# Editing a minibinder against an archaeal sulfur transfer protein

The target is a sulfur transfer protein of thiamine biosynthesis from Euryarchaeota: MKVKVKVSLVGFEPKEKELILEENSTYLDILNIFSINPESVLILKDGSPVPLDDVVEEGEIKIMKVISGG

The starting design is a helical minibinder of 92 residues: SKKLIRKIVKEIFDDALKQLEEIEKKYKEGKIKSKEELREELFKAADDAIDNLIKEFDKNGLLGPENRPRAFRYLVQFRKALINIINIILNQ

The two are predicted to dock like this:
């Protein structure tokens, strides 16, 4: 079964992209599609953080760039 | 369970965001006078939110062996997200 996810990128550029993913894909798999270093970002599902090894559910996510403390 | 963990995380995170926004607002209004005081207030709010998340996990039985690994993974991302938001605020 395929899973449809709308991805918003924050901190790089405010763009959106829909992905169709294999069943049991993880948030880490999404980062690999975008060639994003997982150490450099956070993922929010429904406005709150999720671990990268969780299975992706349908809906919307935000990928946010992590910055160093000033 | 994952569903309960996510519900609790969202509730506590939303409240934490409100607290951080109120602190930022106080700084912009001049009620917090220095960046050092701003930093102290922001990190205190984050520490309180982390403590509240742990307490809510414990209260709901989510720190037992079957749920603890997932609860801990969410806690790590929760803390990382709050610290990132604080760093954004401090760099403006």
């Amino acid at each position: 079964m395929k899973v449809k996810v709308k991805v918003s990128l924050v901190g790089f550029e405010p763009k959106e992209k829909e992905l169709i993913l294999e069943e049991n894909s993880t948030y880490l798999d999404i980062l690999n599609i975008f060639s994003i270093n997982p150490e450099s970002v956070l993922i929010l599902k429904d406005g709150s953080p999720v671990p990268l090894d969780d299975v992706v559910e349908e809906g919307e996510i935000k990928i946010m760039k992590v910055i160093s403390g000033g | 369970s994952k569903k309960l963990i996510r519900k609790i995380v969202k509730e506590i995170f939303d409240d934490a965001l409100k607290q951080l926004e109120e602190i930022e607002k106080k700084y912009k209004e001049g009620k917090i006078k220095s960046k050092e005081e701003l930093r102290e207030e922001l990190f205190k709010a984050a520490d309180d939110a982390i403590d509240n998340l742990i307490k809510e996990f414990d209260k709901n039985g989510l720190l037992g062996p079957e749920n603890r690994p997932r609860a801990f993974r969410y806690l790590v991302q929760f803390r990382k997200a709050l610290i990132n938001i604080i760093n954004i605020i401090l760099n403006q």

The site centres on a target loop running from D46 to P51, with acidic D53, D54 and E57 just beyond it. It also takes in L42, on a strand, and the C-terminal tail around I67. Helix 1 of the binder meets the loop and E57, while helix 3 runs from the aspartates to the tail.

Nothing here is measured in a lab: the structures are predictions, and every outcome is judged from the modelled interface. Each trial is made on the reference, the best design so far, and its edits are kept only if they improve on it.

## Helix 3 and the central loop

Trial 1 makes A71S in helix 3, where the alanine has no lasting contact with the target. In silico, the edit should leave affinity about where it is. The serine makes no steady contact either, so the added hydroxyl seems to have nothing to offer the interface.

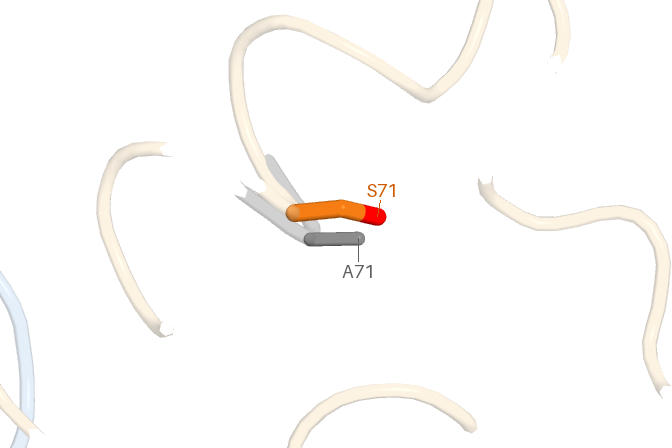
A71S, with no target residue near enough to draw; close-ups show the old side chain in gray, the new in orange and target residues in blue. Each close-up shows one of several predicted models, with close polar atoms joined by dashes; the text follows the consensus of the predictions, so the two can differ.

Trial 2 makes Y74P. The tyrosine lies against the target's V50, P51 and D54, and hydrogen bonds to D54. The proline variant is predicted to fall far short of the reference, and the model cannot place it with confidence. Proline removes both ring and hydroxyl and, lacking a backbone NH, probably disrupts helix 3 too.

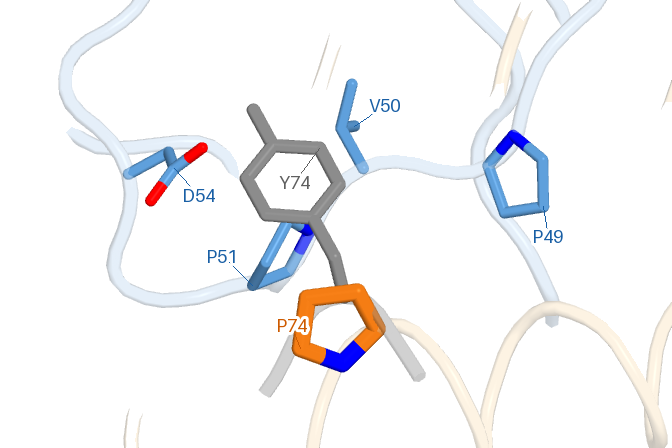
Y74P beside the target's P49, V50, P51 and D54.

Trial 3 makes F78W, at a phenylalanine that only grazes the target's P49. The modelled interaction is badly undermined. Tryptophan gets no better hold on P49, and the binder's Q77 loses the target's P51. The position may be sized for phenylalanine, though these small shifts hardly explain so large a drop.

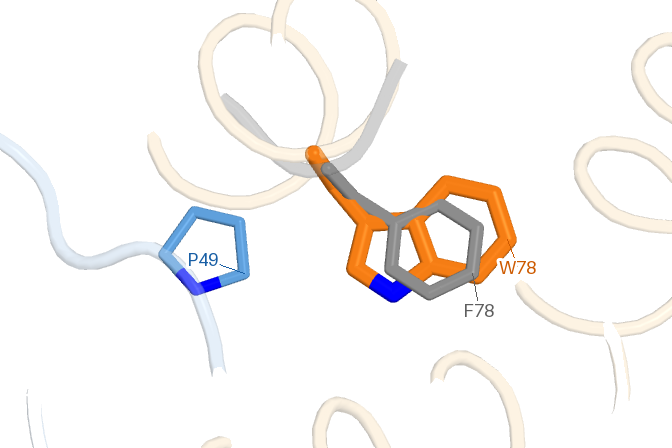
F78W next to the target's P49.

Trial 4 combines K10R and F78K. K10, in helix 1, rests on the target's S48 and hydrogen bonds to the backbone of D46; F78 sits at the edge of P49. The expected effect on affinity is strongly detrimental, and no reliable binding mode emerges. A charge in place of F78 could disturb hydrophobic packing, but the two edits cannot be separated.

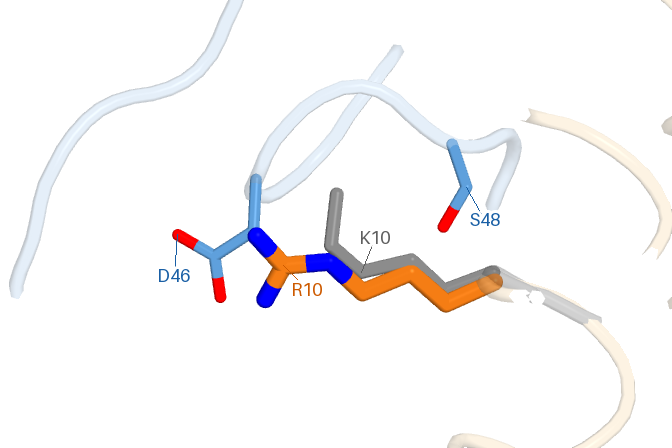
K10R with the target's D46 and S48, the variant overlaid on the earlier design's pose.

## From the aspartates to the tail

Trial 5 pairs R39F with R70E. R39, in helix 2, has no steady target contact, whereas R70 forms a salt bridge with the target's D54. With both edits, the binder is expected to bind less tightly. F39 stays out of the interface, and E70 puts a carboxylate beside D54. The binder's R73 picks up a bridge to D54, while its R6 loses the one to D46. Charge repulsion is the likely cost, although R39F may contribute.

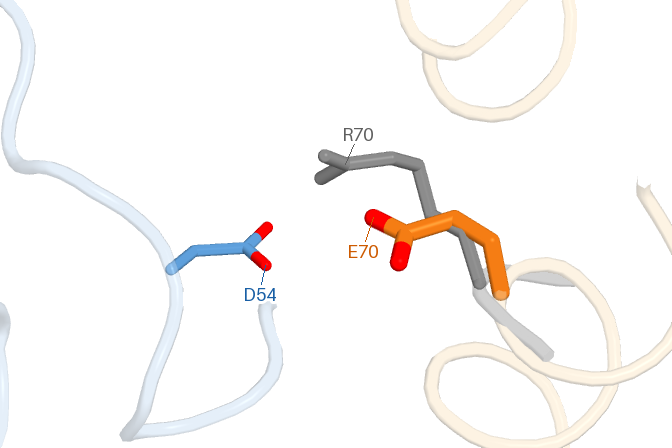
R70E beside the target's D54.

Trial 6 makes Q77Y and N84I. Q77 lies over the target's V50 and P51. N84 touches L42 and V66 and hydrogen bonds to the backbone of K65 and I67. In silico, the pair should lower affinity sharply. Y77 extends its reach to the target's L52, but I84 retains only V66, and the binder's I88 comes off I67. Isoleucine cannot replace the amide's hydrogen bonds, a plausible cause, though the bulk of Y77 could also be to blame.

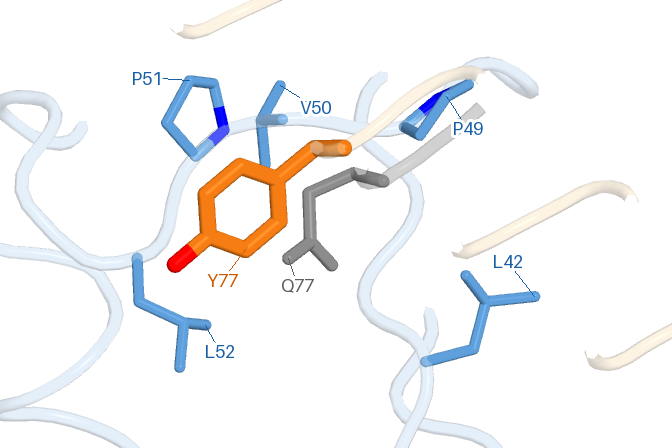
Q77Y among the target's L42, P49, V50, P51 and L52.

Trial 7 makes N91V at the end of helix 3, where the asparagine brushes the target's I67. The variant is predicted to match the reference. Valine skims I67, G69 and G70, apparently too lightly for its hydrophobic surface to count.

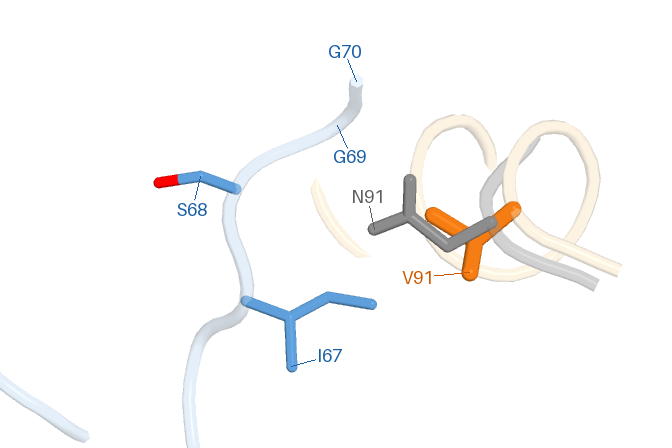
N91V near the target's tail, I67 to G70.

## Helix 1 on the loop

Trial 8 makes F13G, removing a ring that rests on the target's S48 and P49. The computed interaction is undermined. Glycine holds no contact, and the binder's K10 loses its hydrogen bond to the D46 backbone, although Q77 now reaches P49. Aromatic rings stack well on proline, so the lost cover probably matters, as may glycine's poor helix propensity.

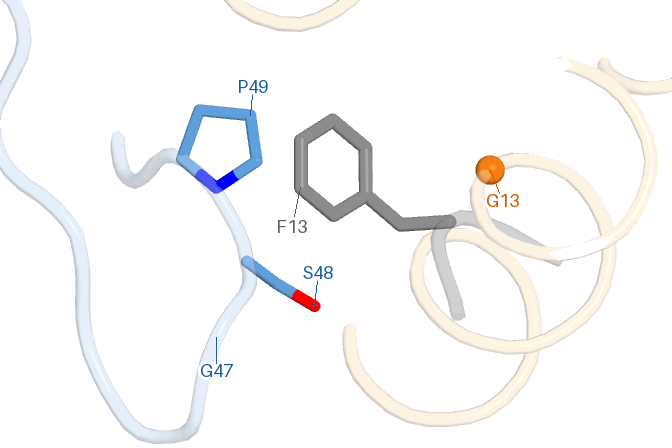
F13G with the target's G47, S48 and P49.

Trial 9 combines R6H and F13M. R6 forms salt bridges with the target's D46 and E57 but also sits near the positive K45; F13 covers S48 and P49. The predicted effect on affinity is detrimental. H6 leans on K45 with neither bridge, and M13 keeps only P49. In helix 3, Y74 packs less against D54, and Q77 trades P51 for P49. Methionine may be a poor substitute for the ring, but either edit could be responsible.

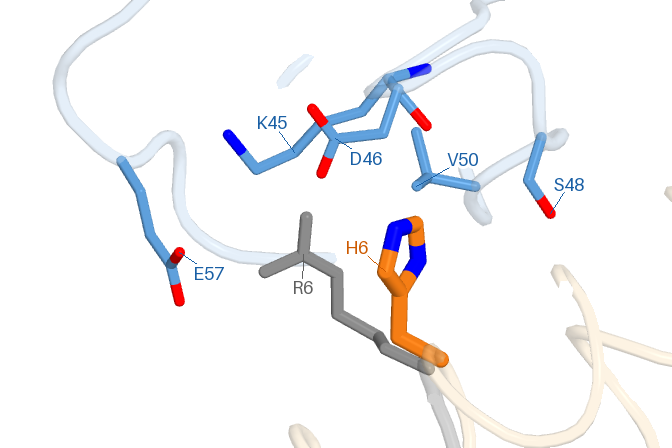
R6H among the target's K45, D46, S48, V50 and E57.

## Both helices across the site

Trial 10 makes N87K, where the asparagine lies against the target's I67. With this edit, the binder is expected to bind about as tightly. Lysine keeps the contact, presumably through its aliphatic stem, and its charge finds no partner.

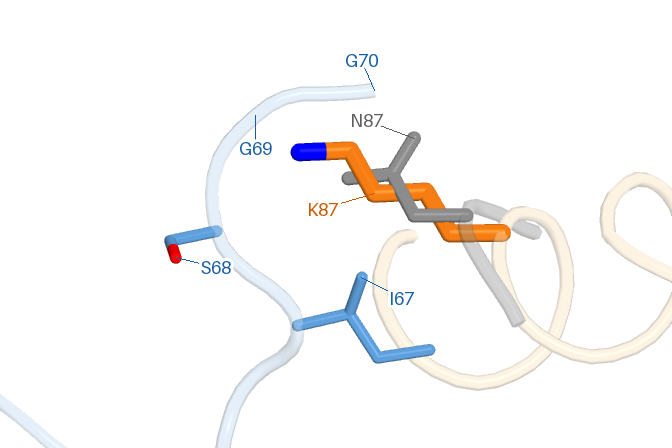
N87K alongside the target's I67, S68, G69 and G70.

Trial 11 makes Y74M, replacing the tyrosine that spans the target's V50, P51 and D54. In silico, this should lower affinity greatly. Methionine still meets V50 and P51 but loses D54 entirely, and the binder's R6 gives up its bridge to D46. Hydrophobic contact alone seems insufficient here; the rigid ring, its hydrogen bond or both appear necessary.

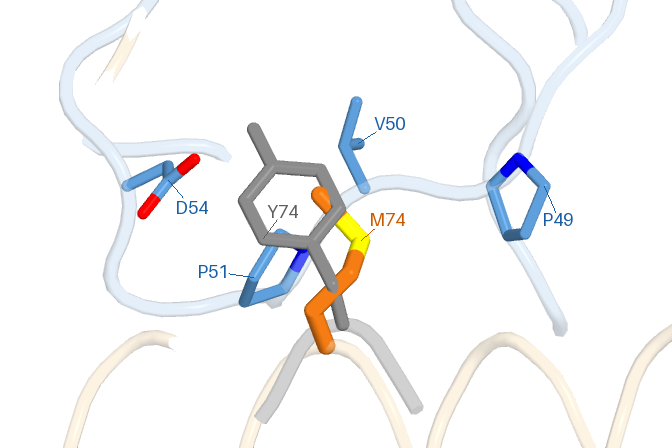
Y74M with the target's P49, V50, P51 and D54.

Trial 12 makes R6Q, at the arginine that bridges to the target's D46 and E57 while lying close to K45. The variant is predicted to outbind the reference, and takes its place. Glutamine only brushes D54 and E57. Elsewhere, the binder's F78 settles onto P49 and F13 leaves S48. Shedding the repulsion from K45 may be worth more than the bridges, which often contribute little at a protein's surface. Histidine also removed that repulsion, but its pairing with F13M obscures the comparison.

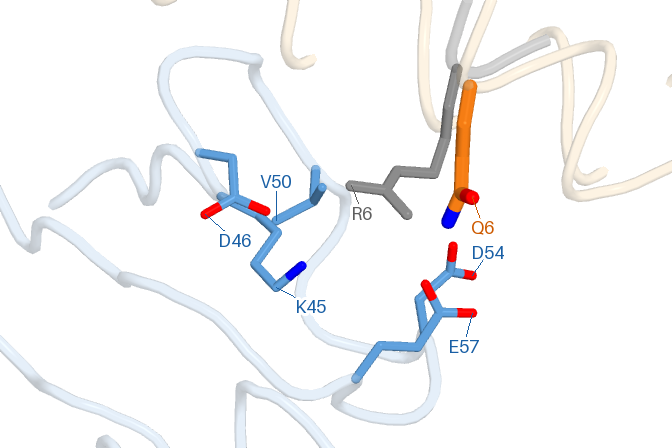
R6Q among the target's K45, D46, V50, D54 and E57.

Trial 13 makes Y74D on this new reference, where the tyrosine still covers the target's V50 and P51 and bonds to D54. The modelled interaction is severely undermined. Aspartate touches only P51. The binder's V9, K10 and Q77 lose contacts along the loop, while F13 gains G47 and S48. A short acid can neither cover this patch nor donate a hydrogen bond to D54, which fits the need for tyrosine suggested by proline and methionine.

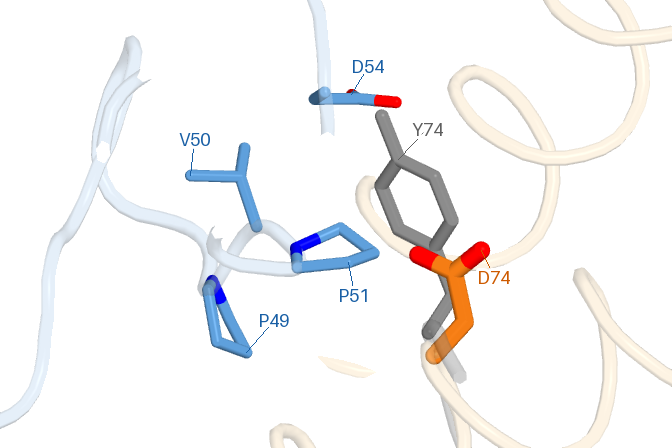
Y74D with the target's P49, V50, P51 and D54.

Trial 14 makes N84M. In this reference, N84 touches the target's L42 and hydrogen bonds to the backbone of K65 and I67. The expected effect on affinity is detrimental. Methionine contacts L42, M64 and V66 but forms neither bond, and the binder's K80, N87 and I88 lose L42, G69 and I67 respectively. As with isoleucine, a greasy side chain seems unable to replace an amide that pins the tail's backbone.

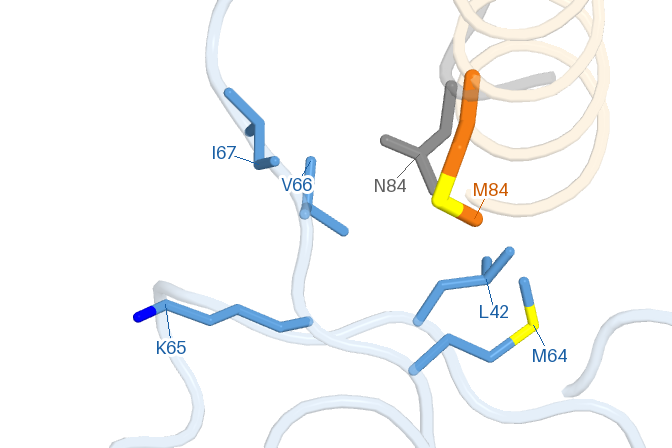
N84M with the target's L42, M64, K65, V66 and I67.

Trial 15 makes N91H, where the asparagine has glancing contact with the target's I67, S68 and G69. With histidine, the binder is expected to bind just as tightly. The ring merely skirts I67, G69 and G70, as valine did, suggesting a position too peripheral to discriminate.

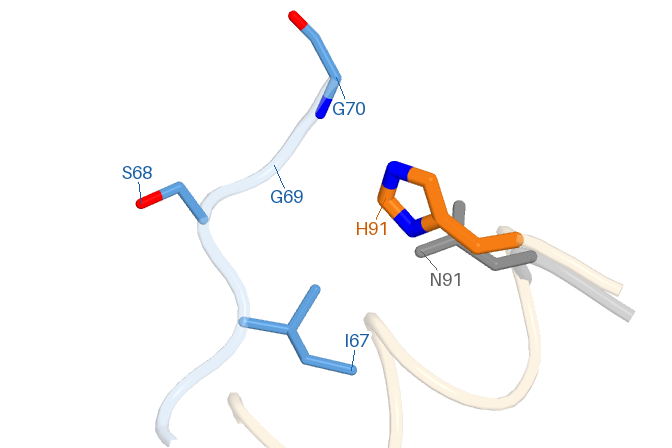
N91H near the target's tail, I67 to G70.

Trial 16 makes I85T, at a helix 3 residue with no steady target contact. In silico, the edit should raise affinity, and it joins R6Q in the reference. Threonine makes no steady contact either, so the contacts do not explain the gain.

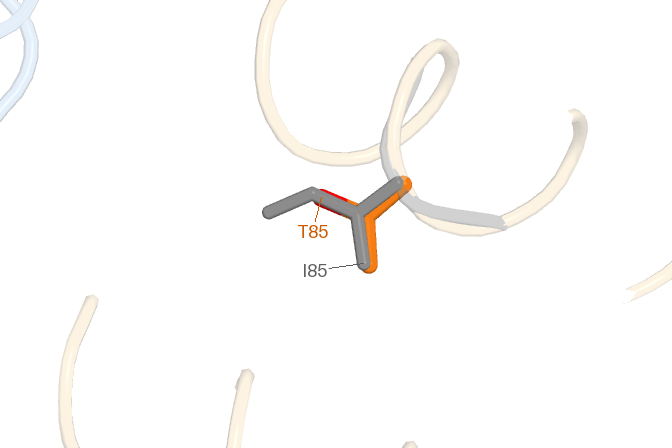
I85T, with no target residue close enough to draw.

Trial 17 combines F13Y and Q77A. F13 now rests on the target's P49, and Q77 on V50 and P51. The variant is predicted to outbind the reference, and both edits are kept. Y13 stays on P49, while A77 contacts P49 and V50. Tyrosine preserves the aromatic cover, and alanine, small and helix-friendly, may let helix 3 sit closer to the loop. Neither is tested alone, so the credit belongs to the pair.

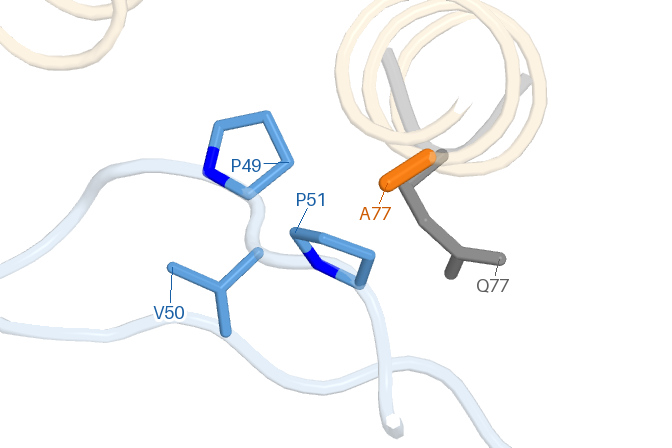
Q77A with the target's P49, V50 and P51.

## The assembled interface

The best design carries R6Q, F13Y, Q77A and I85T: SKKLIQKIVKEIYDDALKQLEEIEKKYKEGKIKSKEELREELFKAADDAIDNLIKEFDKNGLLGPENRPRAFRYLVAFRKALINTINIILNQ

It is predicted to bind far better than the start, with a confidently modelled interface. Along the target's tail, the binder's N84 and N87 hydrogen bond to the backbone of I67, and N91 to that of S68.

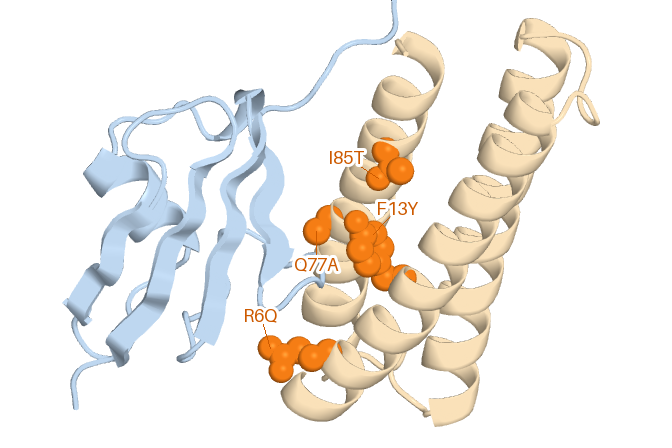
The final complex, target in pale blue and binder in pale orange, with side chains that differ from the start as orange spheres.

## What this target wants

The predictions favor close, largely hydrophobic cover of the target's P49, V50 and P51. Binder Y74 is the clearest requirement, combining a ring on that patch with a hydrogen bond to D54; proline, methionine and aspartate all carry large predicted penalties. Around P49, the models prefer an aromatic residue at binder position 13, phenylalanine at 78 and, at least alongside Y13, alanine at 77. Glycine at 13 and tryptophan at 78 are best avoided.

At the tail, the predictions favor asparagine at binder position 84, bonding to the target's backbone, over a hydrophobic replacement. Positions 87 and 91 tolerate the substitutions tried, as does 71 away from the tail. Threonine is preferred to isoleucine at 85, for no evident reason.

Charge is best chosen locally. The favored design keeps R70 and R73 against the target's D54 and D53, and K2 against E57, and an acid facing D54 looks unwise. At binder position 6, where the target's K45 sits among acids, the predictions favor neutral glutamine over arginine, even at the price of salt bridges.